# A minibinder against a Williamsia glutathione transferase

The starting design is a 64-residue minibinder that lays its second and third helices, and the loop between them, against a glutathione transferase from Williamsia. All structures and binding outcomes here are computed, not measured.

Target sequence: MNEKVFHIAFADDWEGAQRFGEYEVSTRGKTLDDVGYIHATTEDKICQTASTVYQDAGLPLVALVIDCQALRAAGGSIAWDDHEQQAAPHAQRPRIMGPLPVDSDVVEPHTLVETSPGEWILG

Starting design: QPRSRRRARIRMAKFRELRRLKIEARENGNPEAYEEAKRLYRSLMAGSRNYRFRRRLIAILEDI

Co-folded model of the target and the binder:
């Protein structure tokens, strides 16, 4: 299977990125320029991230599903926190080291909906 | 002055600046104005969770 990483975003940030052809938000309240990379996560941590980072936001969310091979082919790169040798693989979080292209071969948005407290699904 | 009125004046000034930069970039062919508009837009979106404000910023991009 092709490797995927995930970025939780406000839906309107993804919509606005269409006008510039690229997406440059790192996480809630911080841009790529602020942080130096875009925060991403693995599939198993989507619900945890949505619940802890985006609680009380009151804005529609999407999960940006990122094809790692396609991102690299488009000139992007993904860093993993493997500098910390004691971190378990499931504890590592990917970092996207530049803007995300608005390109459906690279990034696919999925509506992220809270179905009950702390329980989220991709639509 | 009440905090809500000051915030409204600041927001309106930022809408005007974004519109000015976008128009300058498009009509006058100024690539630096385009990049400044992108940075201002990104900063304003990141700094707000107000739905109507965010929708208005996106609409400014569409008007041009």
């Amino acid at each position: 299977m092709n490797e995927k990483v995930f970025h939780i975003a406000f839906a309107d940030d993804w919509e606005g990125a269409q006008r510039f052809g690229e997406y440059e938000v790192s996480t809630r309240g911080k841009t790529l320029d602020d942080v130096g990379y875009i925060h991403a996560t693995t599939e198993d941590k989507i619900c945890q991230t949505a619940s802890t980072v985006y609680q009380d936001a009151g804005l529609p969310l999407v999960a940006l599903v990122i094809d790692c091979q396609a991102l690299r082919a488009a000139g992007g790169s993904i860093a993993w926190d493997d500098h910390e040798q004691q971190a378990a693989p499931h504890a590592q979080r990917p970092r996207i080291m530049g803007p995300l292209p608005v390109d459906s071969d690279v990034v696919e948005p999925h509506t992220l909906v809270e179905t009950s407290p702390g329980e989220w699904i991709l639509g | 002055q009440p905090r809500s009125r000051r915030r409204a004046r600041i927001r309106m000034a930022k809408f005007r600046e974004l519109r000015r930069l976008k128009i300058e970039a498009r009509e006058n062919g100024n690539p630096e104005a385009y990049e400044e508009a992108k940075r201002l837009y990104r900063s304003l979106m990141a700094g707000s969770r107000n739905y109507r404000f965010r929708r208005r910023l996106i609409a400014i991009l569409e008007d041009i």

The binder's Tyr34, Lys38, Tyr41 and Leu61 gather around target Phe20, while its Arg54 and Arg55 pair with target Asp12, Asp13 and Glu15. Each trial mutates the baseline, meaning the best design so far, and all mutated residues are the binder's.

Trial 1. Introduced together, Arg49 to Glu in the loop and Arg54 to His, Arg55 to Gln and Ile58 to Leu in helix 3 are a large setback for predicted binding. No reliable pose emerges. In the baseline, Arg49 sits near target Arg28, Ile58 rests on target Asp12 and Glu15, and the two helix arginines form salt bridges. Histidine and glutamine are largely uncharged, so losing those bridges is a plausible cause.

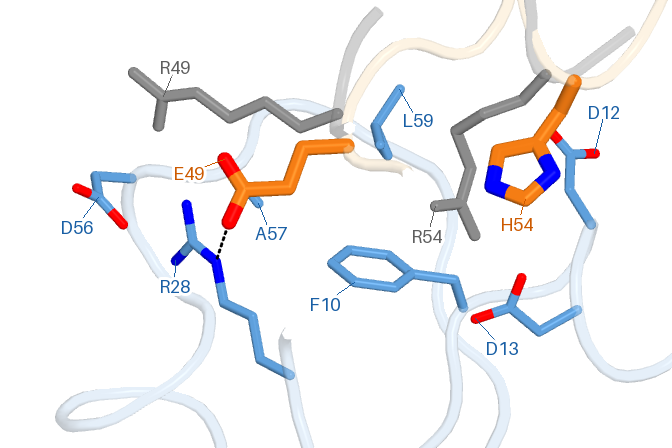
Arg54 to His and Arg49 to Glu near target Asp12, Asp13 and Arg28, with old side chains gray, new ones orange and target residues blue. In every panel, a dashed line is a polar contact in that particular model; only those that persist from model to model count as bonds in the text.

Trial 2. If the binder takes on Tyr41 to Lys, Arg54 to Tyr, Leu61 to Ile and Glu62 to Ser, its engagement with the target will likely be severely impaired. The complex cannot be modelled with confidence. The mutations remove a ring from beside target Phe20, the charge facing target Asp12 and Asp13, and Glu62's salt bridge to target Arg19. Any of these could matter.

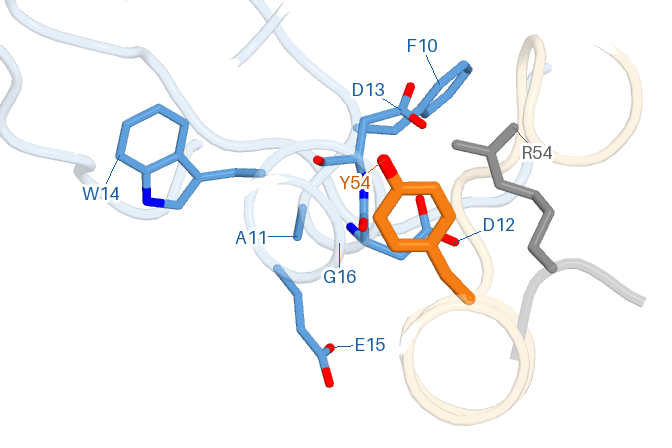
Arg54 to Tyr, overlaid on the baseline pose near target Asp12 and Asp13.

Trial 3. When Lys38 to Met and Tyr41 to Leu enter helix 2, predicted binding is greatly weakened. Both original residues lie against target Phe20, and Lys38 also pairs with target Glu22. The replacements are hydrophobic but give no dependable pose, suggesting that this patch needs the charge, the ring or both.

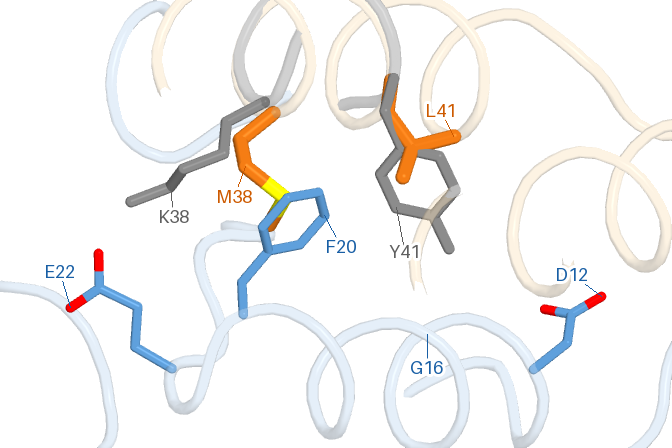
Tyr41 to Leu and Lys38 to Met, overlaid on the baseline pose near target Phe20 and Glu22.

Trial 4. The expectation is that Tyr34 to Leu, Arg42 to His, Ala46 to Asp and Ile58 to His weaken binding sharply. The original residues touch target Phe20, Glu24, Gly29 and the Asp12/Glu15 pair, respectively, and the variant has no trustworthy placement. Aspartate may be a poor fit where alanine lies against glycine, though its effect is not isolated.

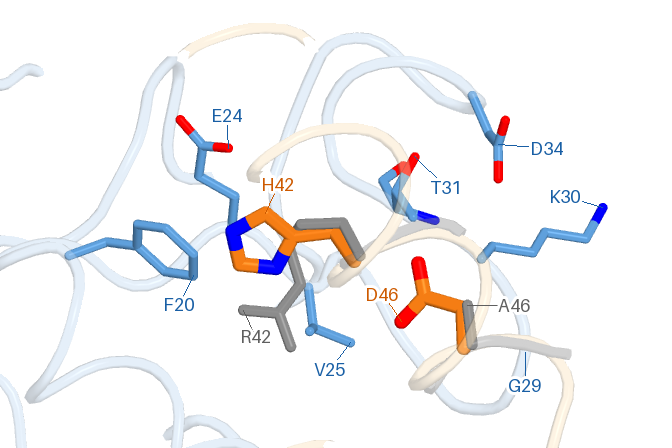
Arg42 to His and Ala46 to Asp, overlaid on the baseline pose near target Glu24 and Gly29.

Trial 5. For Arg42 to Phe and Ser43 to Lys in helix 2, the predicted call is greatly enhanced binding. Arg42 packed only against target Glu24, whereas the phenylalanine reaches target Ala17, Phe20, Tyr23, Glu24 and Val25, apparently filling a partly hydrophobic hollow. Ser43 had no lasting contact, but lysine forms a salt bridge with target Asp34. The binder's Lys38 also picks up a bridge to target Glu24. Either mutation may contribute, and both join the baseline.

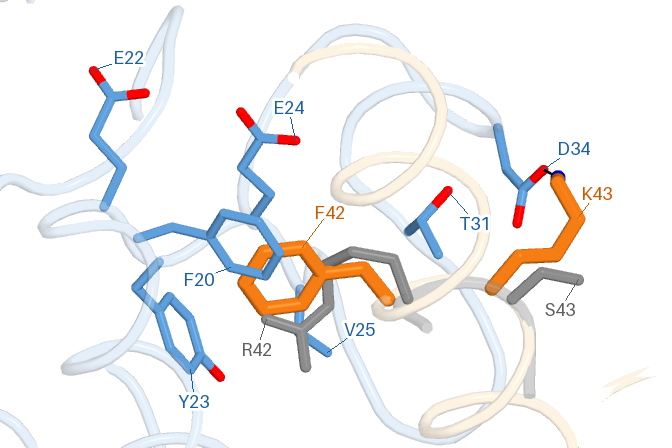
Arg42 to Phe and Ser43 to Lys with target Phe20, Tyr23, Glu24, Val25 and Asp34.

Trial 6. Probably, Ile58 to Arg and Glu62 to Pro leave the binder holding the target far less tightly. Ile58 had packed against target Asp12 and Gly16, while Glu62 only grazed target Arg19. The binder moves to another pose, where neither new residue keeps a contact. Proline may disturb the end of helix 3, and arginine may be repelled by target Arg19.

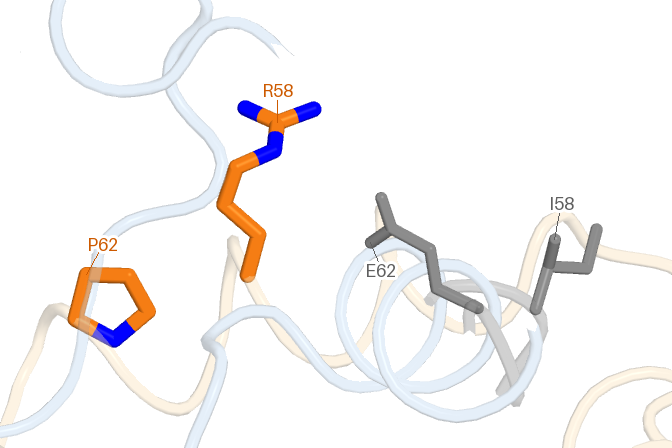
Ile58 to Arg and Glu62 to Pro in superimposed designs, with no target residues drawn.

Trial 7. Introduced into this binder, Ala37 to Leu, Lys38 to Arg, Ala46 to Gln and Glu62 to Asp are a major setback for modelled binding. The pose changes: residue 38 leaves target Phe20, Glu22 and Glu24 for Asp12, and residue 46 leaves target Gly29 to brush Arg19. Leu37 and Asp62 have no stable partners. Enlarging two alanines that face the target may prevent helix 2 from seating.

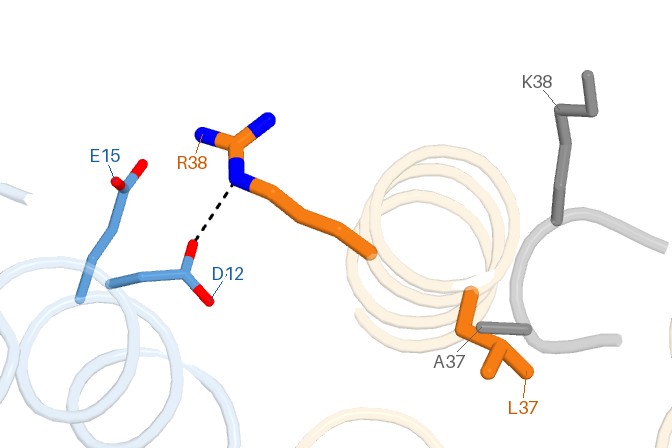
Lys38 to Arg and Ala37 to Leu in superimposed designs, with target Asp12 and Glu15.

Trial 8. If the binder takes on Lys38 to Arg, Arg49 to Glu, Ile58 to Leu and Leu61 to Ile, its engagement will likely be enhanced. Glu49 turns a like-charge encounter with target Arg28 into a salt bridge and packs against target Phe10 and Leu59, making it an attractive explanation. Arg38 keeps the bridge to target Glu24, Leu58 shifts onto target Glu15, and Ile61 stays against target Arg19 and Phe20. All four are carried forward. Each also appeared in an earlier losing set, so a poor combined result does not condemn every member.

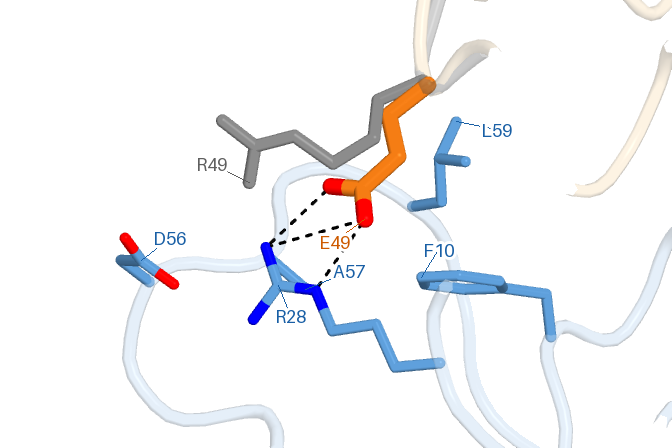
Arg49 to Glu with target Phe10, Arg28 and Leu59.

Trial 9. When Arg54 to Tyr and Arg55 to His are introduced into the baseline, predicted binding is much weakened. The arginines had bridged to target Asp12, Asp13 and Glu15, and without them no convincing pose is found. As in trial 1, this acidic patch seems to need positive partners.

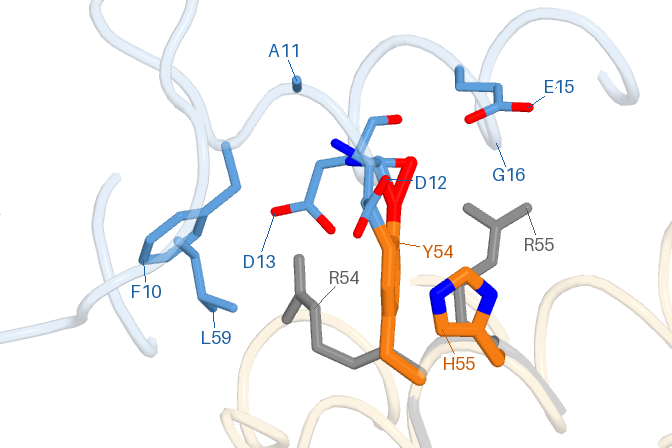
Arg54 to Tyr and Arg55 to His near target Asp12, Asp13 and Glu15.

Trial 10. The prediction is that Tyr51 to Phe and Glu62 to Gln, both in helix 3, weaken binding greatly. The binder settles differently, losing Tyr51's packing against target Leu59 and Glu62's backbone hydrogen bond with target Arg19. Those contacts do not explain why such modest mutations cost so much.

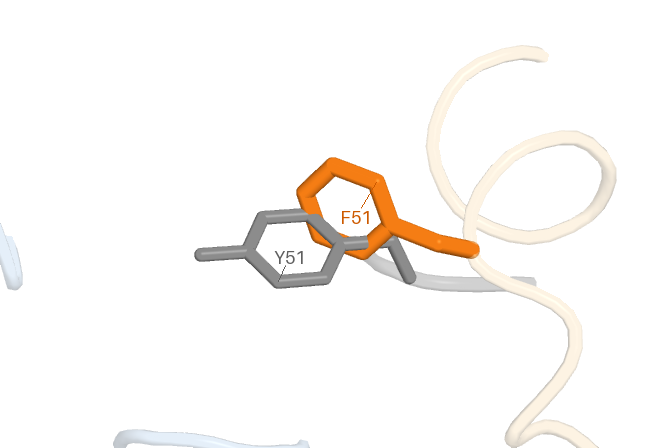
Tyr51 to Phe in superimposed designs, with no target residues drawn.

Trial 11. For Tyr41 to Ala and Phe42 to Asn, the predicted call is sharply reduced binding. Ala41 still touches target Phe20 but loses Gly16. Asn42 offers a hydrogen bond to target Glu24 in place of the ring's broad packing, and the binder's Arg39 loses its bridge to target Asp33. A polar contact apparently cannot replace the surface these two rings bury.

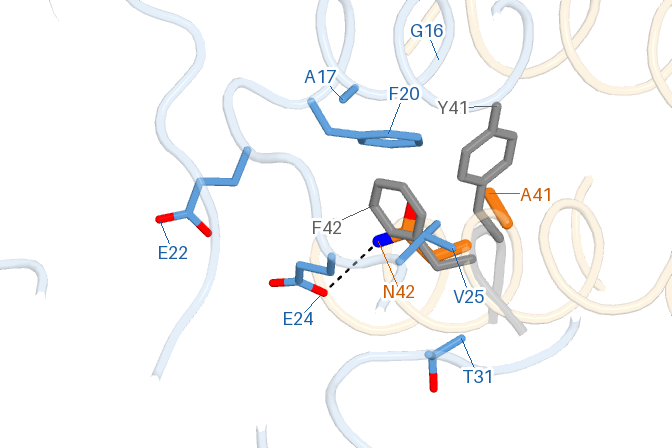
Phe42 to Asn and Tyr41 to Ala near target Gly16, Phe20, Glu24 and Val25.

Trial 12. Probably, Tyr34 to Arg and Arg54 to Tyr leave the binder attached far less tightly. Tyr34 had packed against target Phe20 and hydrogen-bonded to its backbone, while Arg54 paired with target Asp12 and Asp13. The variant yields no credible pose. Every replacement of Arg54 fares badly, although always alongside other mutations.

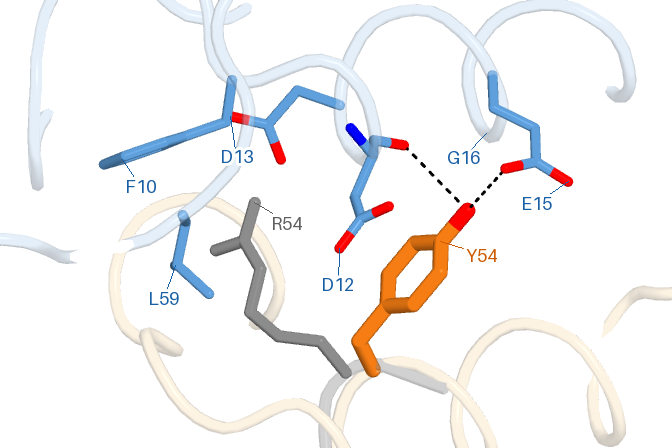
Arg54 to Tyr near target Asp12 and Asp13.

Trial 13. Introduced together, Ala46 to Trp and Glu49 to Trp are a large setback for computed binding. In the altered pose, Trp46 lies against target Arg19 instead of Gly29, and Trp49 retains none of the glutamate's contacts. Excess bulk and the lost bridge to target Arg28 are both plausible causes.

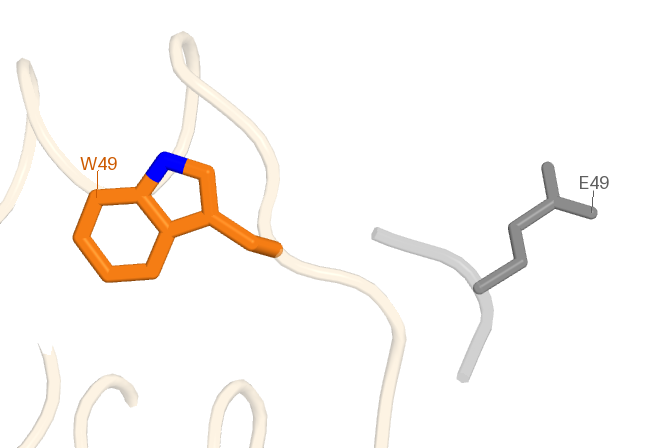
Glu49 to Trp in superimposed designs, with no target residues drawn.

Trial 14. If the binder takes on Arg38 to Met and Glu49 to Leu, its engagement will likely be badly impaired. Its placement becomes uncertain. Both replacements could in principle pack against nearby hydrophobic residues, but neither can keep the salt bridges to target Glu24 and Arg28, which suggests that those charges matter.

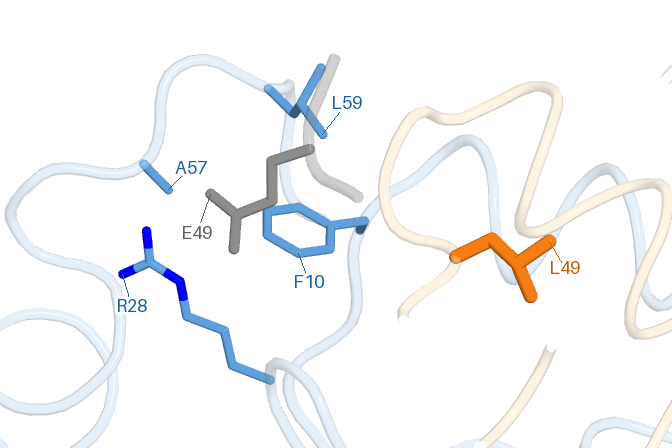
Glu49 to Leu, overlaid on the baseline pose near target Phe10, Arg28 and Leu59.

Trial 15. When Glu49 to Ser and Ile61 to Val enter the baseline, predicted binding is greatly weakened. Val61 still packs against target Arg19 and Phe20, though the neighboring Glu62 loses its backbone hydrogen bond. Ser49 only skims target Arg28, Ala57 and Leu59. The loss of glutamate's reach and charge looks the likelier cause.

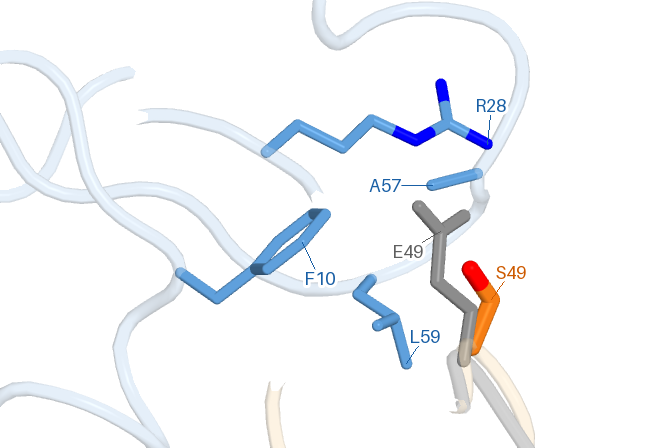
Glu49 to Ser near target Arg28, Ala57 and Leu59.

Trial 16. The expectation is that Tyr34 to Phe and Leu58 to Tyr strengthen binding. Phe34 gives up the hydrogen bond to target Phe20's backbone but keeps the packing. Leu58 touched only target Glu15, whereas tyrosine spreads across Glu15, Gly16 and Arg19, plausibly because a flat ring suits the space over a glycine. The binder's Ala37 also gains packing against target Phe20. Both mutations are kept.

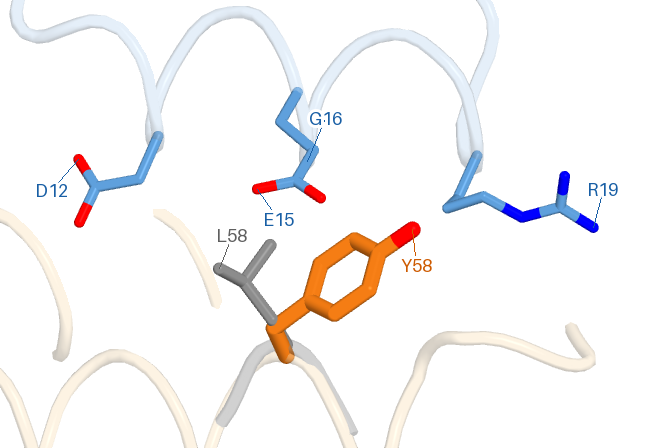
Leu58 to Tyr with target Glu15, Gly16 and Arg19.

The design from trial 16 is the best overall, with a confidently modelled interface and far better predicted binding than the start. It carries Phe34, Arg38, Phe42, Lys43, Glu49, Tyr58 and Ile61.

Final design: QPRSRRRARIRMAKFRELRRLKIEARENGNPEAFEEARRLYFKLMAGSENYRFRRRLYAIIEDI

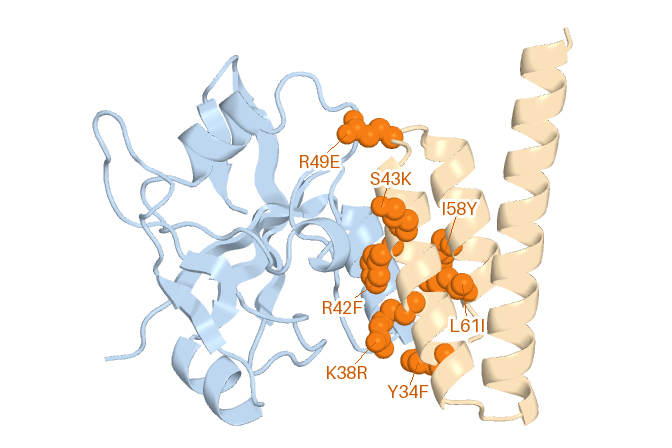
The final complex, with the target pale blue, the binder pale orange and side chains that differ from the start as orange spheres.

The predictions favor a hydrophobic core around target Phe20, with aromatic rings at binder positions 34, 41 and 42 and leucine or isoleucine at 61. They also favor tyrosine at 58 over target Gly16, and retaining Tyr51 against target Leu59. Around this core, they favor complementary charges: positive side chains at 38 for target Glu22 and Glu24, at 39 and 43 for target Asp33 and Asp34, and at 54 and 55 for target Asp12, Asp13 and Glu15, with glutamate at 49 for target Arg28.

They disfavor enlarging the binder's Ala37 or Ala46, replacing Tyr41 or Phe42 with small or polar residues, and neutralizing positions 38, 49, 54 or 55. Every set that changes Glu62 also fares poorly. Since all mutations are tested in combination, these preferences for individual positions remain inferences.